# Nanobody design against the tRNA methyltransferase TrmO

The target was bacterial tRNA (N6-threonylcarbamoyladenosine(37)-N6)-methyltransferase, TrmO.

Target sequence: MNATLTPIGSIETPYTTLEQCPRNTEPDGPLCKLQLHAELSEALLGLEAGRDILILYWFEHVDRTRRRQTSRKSGEYAGIFALRTPNRPNPIGAAVVRIEKIEGTTIYVRGLDCLSGTPLLDIKPARQGEDTAGENVRA

Starting nanobody, numbered sequentially along the chain: QVQLQESGGGLVQAGGSLRLSCAVSGITFSSANMYWYRQAPGKQRELVAIIFTSGSTNYADSAKGRFTISRDNTKNTVYLQMDNLKPEDTAVYYCNALSNLGMYWGQGTQVTVSS

Modelled complex:
Amino acid sequence: MNATLTPIGSIETPYTTLEQCPRNTEPDGPLCKLQLHAELSEALLGLEAGRDILILYWFEHVDRTRRRQTSRKSGEYAGIFALRTPNRPNPIGAAVVRIEKIEGTTIYVRGLDCLSGTPLLDIKPARQGEDTAGENVRA
Amino acid sequence: QVQLQESGGGLVQAGGSLRLSCAVSGITFSSANMYWYRQAPGKQRELVAIIFTSGSTNYADSAKGRFTISRDNTKNTVYLQMDNLKPEDTAVYYCNALSNLGMYWGQGTQVTVSS
């Protein structure tokens, strides 16, 4: 059995270089678009403005061989699974964002931290405690 | 089976123009986002332009106002019109596609801008 990821669309952000990208997602940040492939339009049934969703996306061109690094936040040297670094075997980004509006197969959200054109992998309803970037998922 | 074939590169003097083409087969082109990247010697590959399936576009700051990405879904081809070329635009230019089958890269075409 082969596990293959099939992108469901892409993310449009205002950032075209890595230097422009924020370090973390920002709830008050600029408008971004989740542009889904048109054949997936039926999969949006039940989504609406005001809902929180978990999105998964792919960080291209990172160090996939890294196994330990120093945390930017705590300064502690740790295994990459104890960190939110994109430098990991499968560089999947994860963020909880709020739907601002939906137009066709485009979902508008705010404050993503990735390059424009980043592959979108999946969307799920957000659950309490689900956030890997920019939000404290445990209070 | 998926092929992205760039063409239209070459040598041009500063201030000149080139039009790159990328012919795509093996995917549903009308459902793919199309990208142009470039890589200069000794530098990391960088995004130049995107055209989404919606027709929406994004441009790197270095390309804005000079480069225009476009697509022709009847010919399964994406284009990069490059005007007012500068020596710093010298690079290998790569076509890239994101489809529902995955992300695919062309082999690249050399653009050289002489002063």

All structures and binding outcomes here are computer predictions, and none was measured.

## Across the CDR loops

Step 1 put isoleucine in place of the nanobody's Asn58 (CDR2) and glutamine in place of its Asn100 (CDR3), and predicted affinity was about the same. Neither the starting design nor this variant had a reliable modelled position on the target, so there were no contacts to compare. The start remained the running best.

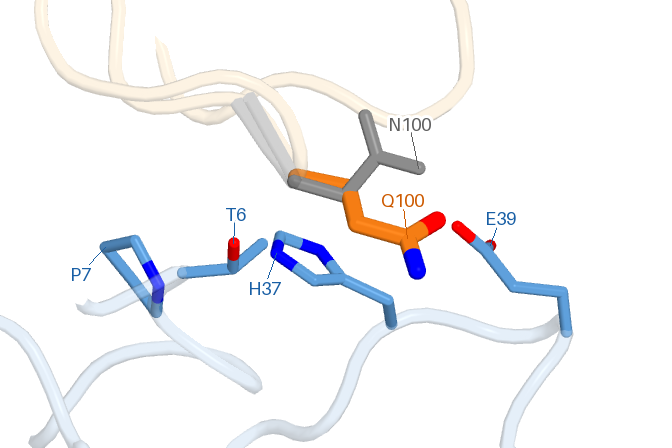
Glutamine in place of Asn100 with target Thr6, Pro7, His37 and Glu39; close-ups show the old side chain in gray, the new one in orange and target residues in blue. Only one of the repeated predictions is pictured each time, with dashes for its possible hydrogen bonds; the text counts only contacts that most of the models share.

With tyrosine in place of Ser31 (CDR1) and leucine in place of Phe52 (CDR2), step 2 had lower predicted affinity. One mutation added an aromatic ring and the other removed one, but with the binding mode still uncertain, neither could be singled out. Both were dropped.

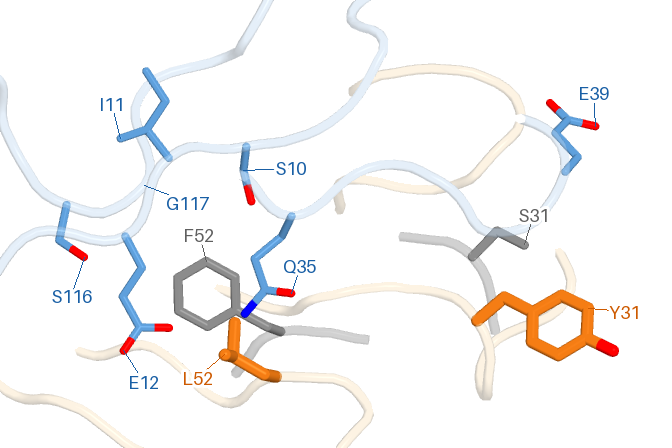
Tyrosine in place of Ser31 and leucine in place of Phe52, with target Ser10, Glu12, Gln35 and Glu39 among the residues drawn.

Asparagine in place of Ser31, in step 3, left predicted affinity essentially unchanged. Exchanging one small polar side chain for another did not settle the nanobody on the target, and serine stayed.

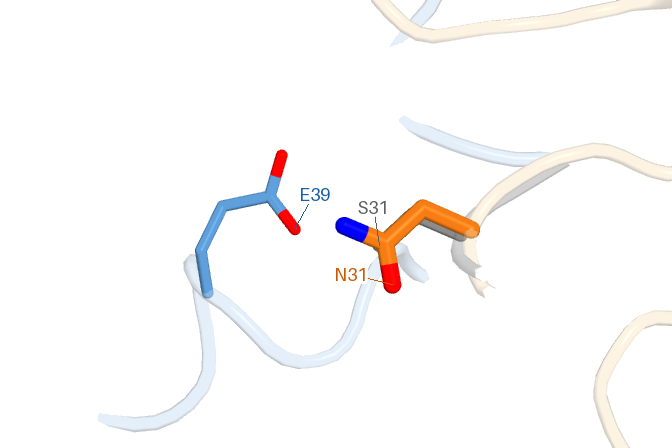
Asparagine in place of Ser31, with target Glu39.

Step 4 tried tryptophan in place of Met103 in CDR3, and predicted affinity was lower. A rigid, bulky ring may have been harder to accommodate than flexible methionine, though no trustworthy contacts were available to support that. Methionine was retained.

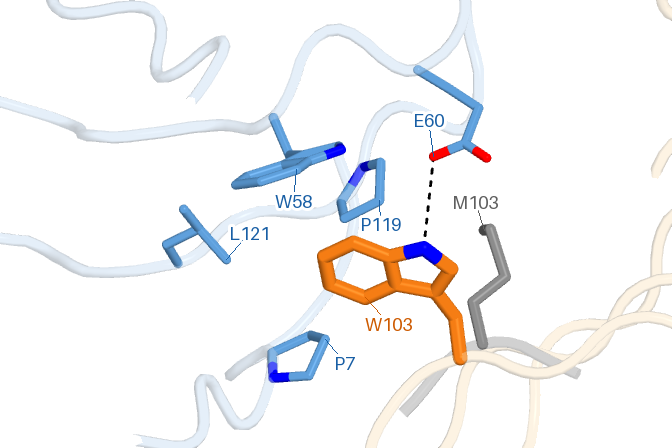
Tryptophan in place of Met103, with target Pro7, Trp58, Glu60, Pro119 and Leu121.

In step 5, isoleucine in place of Asn100 made little difference to predicted affinity. The side chain became hydrophobic, but the complex remained poorly defined and the mutation was not kept.

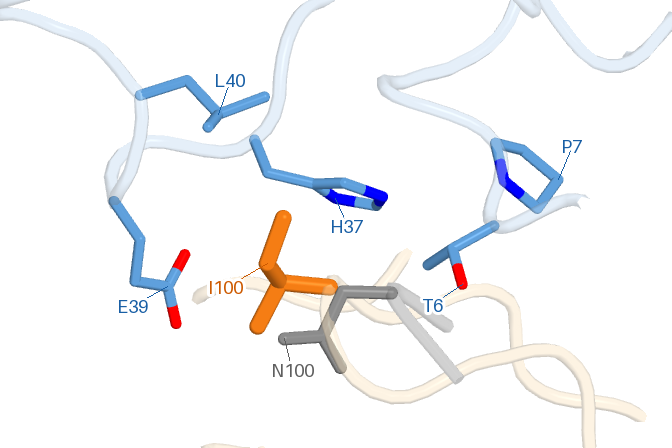
Isoleucine in place of Asn100, with target Thr6, Pro7, His37, Glu39 and Leu40.

## The CDR2 stretch from 56 to 59

Step 6 placed isoleucine instead of Ser56 and gave lower predicted affinity. It traded a hydroxyl for a branched hydrocarbon, with no dependable pose to explain the result. The starting design was still the running best.

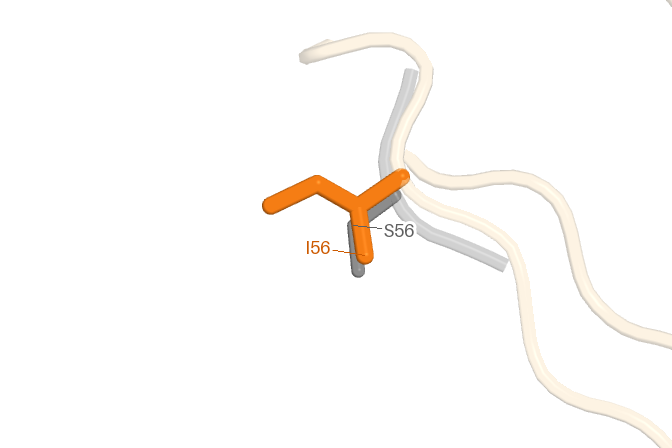
Isoleucine in place of Ser56, with the old binder laid onto the new pose and no target residue close enough to draw.

Threonine in place of Asn58 followed in step 7, and predicted affinity was far higher. The nanobody now had a well-defined pose, in which Thr58 hydrogen-bonded to the target's Ser116 and packed against it. Threonine carries a hydroxyl and a methyl group on a short side chain, a combination that probably suited close approach to this loop serine. This design became the running best.

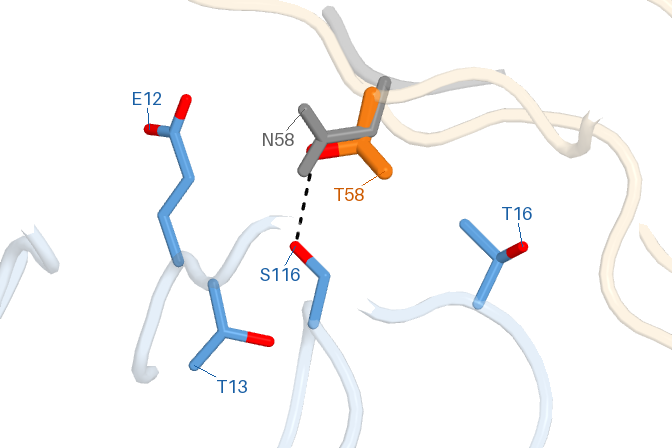
Threonine in place of Asn58, with target Glu12, Thr13, Thr16 and Ser116.

For step 8, tyrosine in place of Thr57, predicted affinity stayed about level. Either side chain only grazed the target's Glu12, so the ring found little to do. Elsewhere, the nanobody's Ser56 gained a hydrogen bond to target Gln35, while its Met103 lost packing against target Glu60. Thr57 stayed.

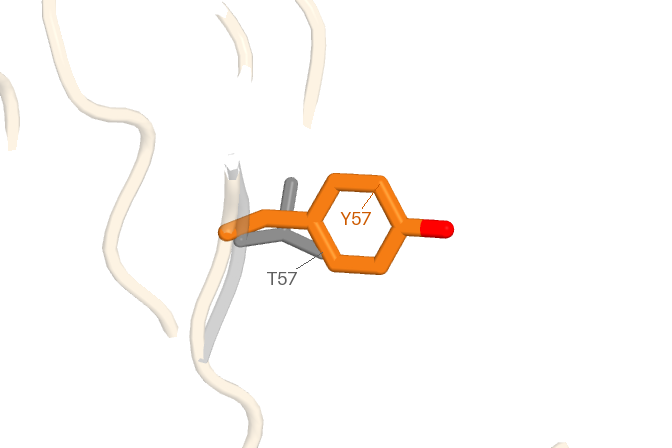
Tyrosine in place of Thr57, with no target residue close enough to draw.

Methionine in place of Tyr59, in step 9, gave much the same predicted affinity as the running best and was set aside. Both residues merely brushed the target's Thr16, suggesting that this position lay at the edge of the interface.

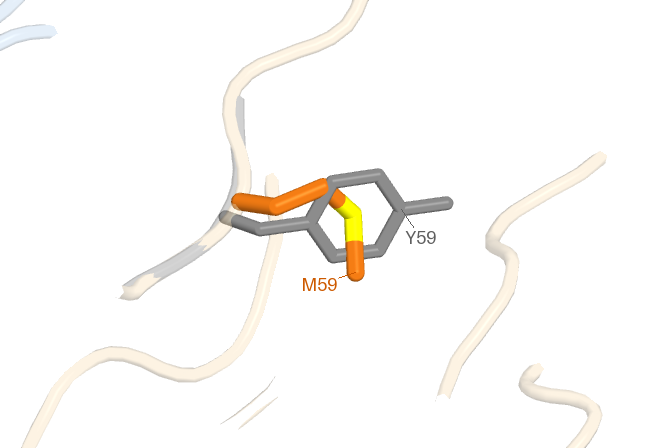
Methionine in place of Tyr59, with no target residue close enough to draw.

## CDR3 and the neighbouring loops

Step 10 put isoleucine in place of Asn100, this time alongside Thr58, and predicted affinity was higher. Asparagine had made only glancing contact with target Thr6, Pro7, His37 and Glu39. Isoleucine packed against His37, Glu39 and Leu40, plausibly because its branched hydrocarbon could cover the nonpolar parts of that loop.

Contacts shifted elsewhere too. The nanobody's Asn33 and Phe52 gained packing on target Ser10, and its Tyr35 gained a hydrogen bond to that serine. Its Leu47 and Met103 lost packing on target Thr16 and Glu60, respectively. The same mutation had done little in step 5, so its benefit apparently depended on the pose that came with Thr58. Ile100 joined the running best.

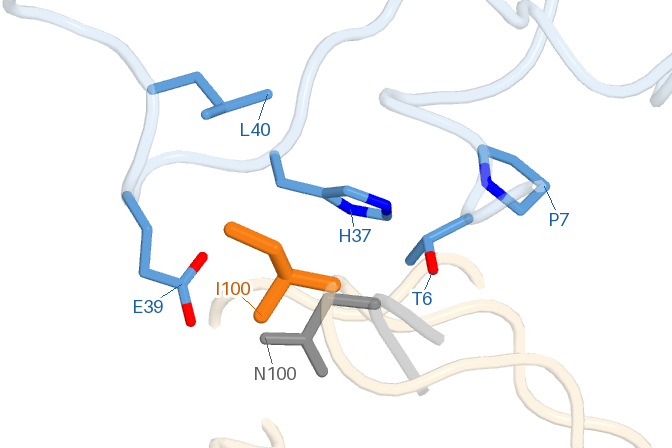
Isoleucine in place of Asn100 in the Thr58 design, with target Thr6, Pro7, His37, Glu39 and Leu40.

Step 11 combined asparagine in place of Thr28 (CDR1) with lysine in place of Ser56, and predicted affinity was far lower. The pose became unreliable. Thr28 had only skimmed target Glu39, whereas Ser56 had hydrogen-bonded to target Glu12. Lysine might seem a natural partner for that glutamate, but the target's Lys33 was also nearby and could have repelled it. The pairing left that explanation untested, and neither mutation was kept.

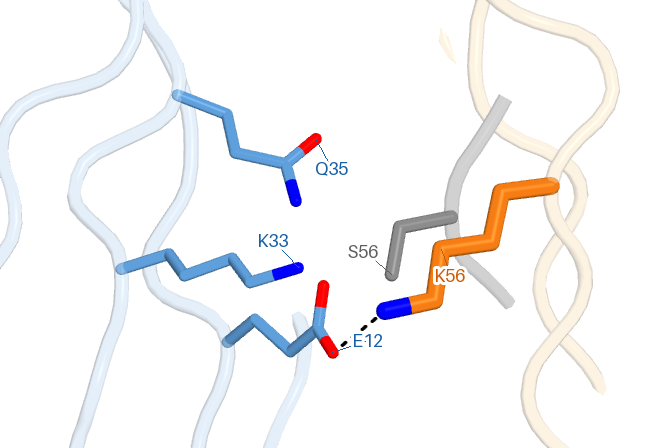
Lysine in place of Ser56, with target Glu12, Lys33 and Gln35.

When step 12 introduced isoleucine in place of Thr58 and tryptophan in place of Ser99 (CDR3), predicted affinity was much lower. No convincing pose survived. Isoleucine is branched like threonine but lacks the hydroxyl to bond with target Ser116. Tryptophan also added considerable bulk where serine had lightly touched target Thr6, Pro7 and His37. Either could have been responsible, and both were discarded.

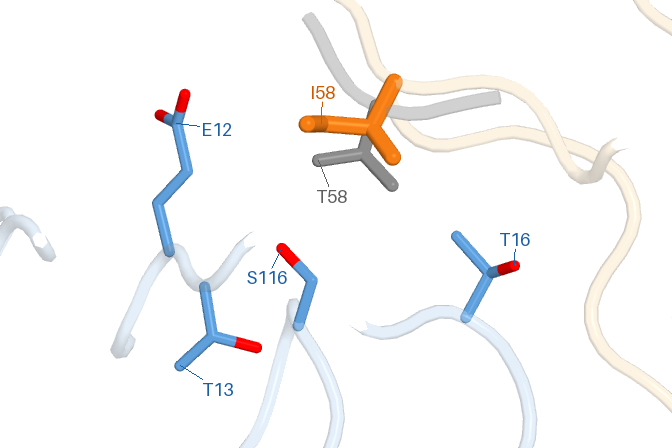
Isoleucine in place of Thr58, with target Glu12, Thr13, Thr16 and Ser116.

Aspartate in place of Ser56 and asparagine in place of Leu98 (CDR3) made up step 13, where predicted affinity was higher. Ser56's hydrogen bond to target Glu12 gave way to a salt bridge from Asp56 to target Lys33 and a hydrogen bond to target Gln35. Asp56 also packed against Glu12, bringing like charges close, a cost that the neighbouring lysine may have offset.

Leu98 had packed on target Pro7, Gly9 and Pro119. Asn98 instead hydrogen-bonded to the Gly9 backbone and to Ser10 and His37, a role suited to an amide that can both donate and accept. The nanobody's Met103 took up packing on the two prolines. The gain could not be divided between the mutations, and both entered the running best.

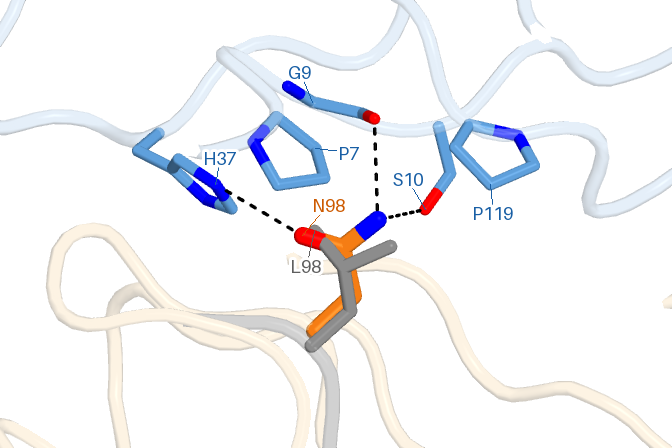
Asparagine in place of Leu98, with target Pro7, Gly9, Ser10, His37 and Pro119.

Step 14 used tyrosine in place of the nanobody's Asn33 (CDR1) and leucine in place of Asn98, giving far lower predicted affinity. Asn33 had hydrogen-bonded to target Ser10 and the Gln35 backbone. Tyrosine packed on Ser10, Gln35 and His37 and bonded to the backbone of Gln35 and Leu36, but lost the bond to Ser10. Leu98 exchanged asparagine's hydrogen bonds for packing on target Pro7, Gly9, His37 and Pro119.

Asp56 also lost its bond to target Gln35, and Met103 its packing on target Pro7. Added packing apparently did not make up for the disrupted polar network, although neither mutation was isolated here. Both asparagines stayed.

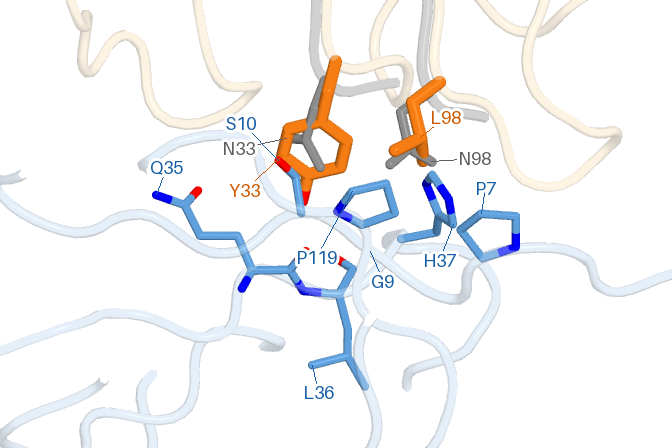
Tyrosine in place of Asn33 and leucine in place of Asn98, with target Pro7, Gly9, Ser10, Gln35, Leu36, His37 and Pro119.

In step 15, tyrosine in place of Thr58 and asparagine in place of Ile100 sent predicted affinity sharply lower. The pose was again uncertain, leaving no support for Thr58's contacts with target Ser116 or Ile100's with target His37, Glu39 and Leu40. Asn100 had been compatible with a defined pose in step 7, which cast suspicion on the bulky tyrosine without proving it responsible. The running best was unchanged.

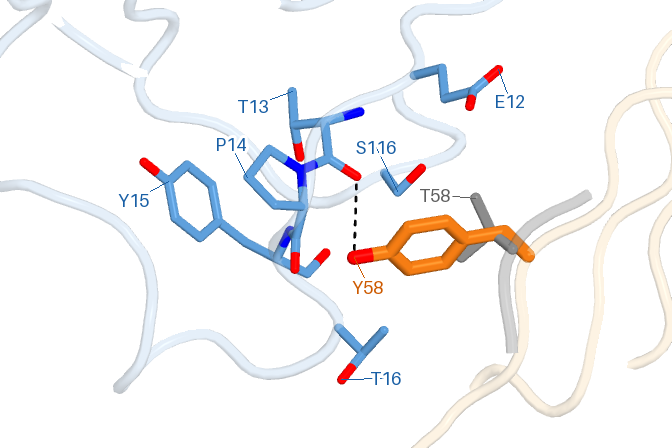
Tyrosine in place of Thr58, with target Glu12, Thr13, Pro14, Tyr15, Thr16 and Ser116.

## The whole interface

The best design came from step 13 and carried Asp56, Thr58, Asn98 and Ile100. Its modelled interface was well defined, and its predicted affinity was far higher than the start's.

Final sequence: QVQLQESGGGLVQAGGSLRLSCAVSGITFSSANMYWYRQAPGKQRELVAIIFTSGDTTYADSAKGRFTISRDNTKNTVYLQMDNLKPEDTAVYYCNANSILGMYWGQGTQVTVSS

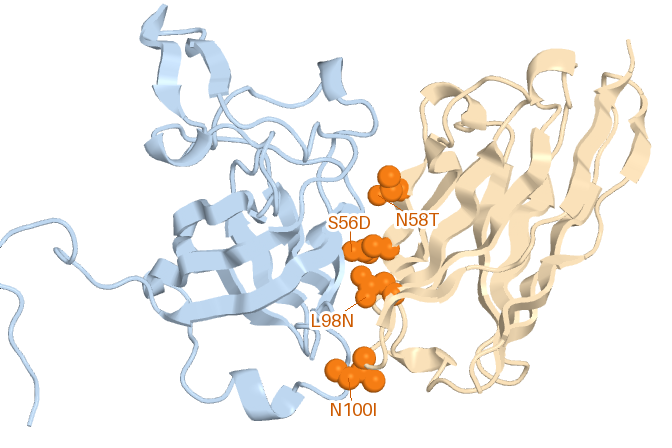
The final complex, with the target in pale blue, the nanobody in pale orange and side chains that differ from the start as orange spheres.

The predictions favored a polar centre with hydrophobic packing beside it. The clearest preferences, each shown by a single mutation, were a small hydroxyl-bearing threonine at nanobody position 58, against target Ser116, and then a hydrophobic isoleucine at 100, against target His37, Glu39 and Leu40. Aspartate at 56, facing target Lys33 and Gln35, and asparagine at 98, facing target Gly9, Ser10 and His37, were favored as a pair.

Several original residues completed the modelled interface. The nanobody's Asn33 and Tyr35 supplied hydrogen bonds to target Ser10, and its Ser31 bonded to target His37 and Glu39. Its aromatic Phe52 lay against target Ser10, Glu12 and Gln35, and its flexible Met103 against target Pro7 and Pro119.

The substitutions tried at nanobody positions 57 and 59 offered no predicted gain. On evidence mostly from paired mutations, the predictions argued against giving up Thr58, putting a positive or hydrophobic side chain at 56, adding large rings at 33, 99 or 103, and trading the hydrogen bonds around target Ser10 for packing.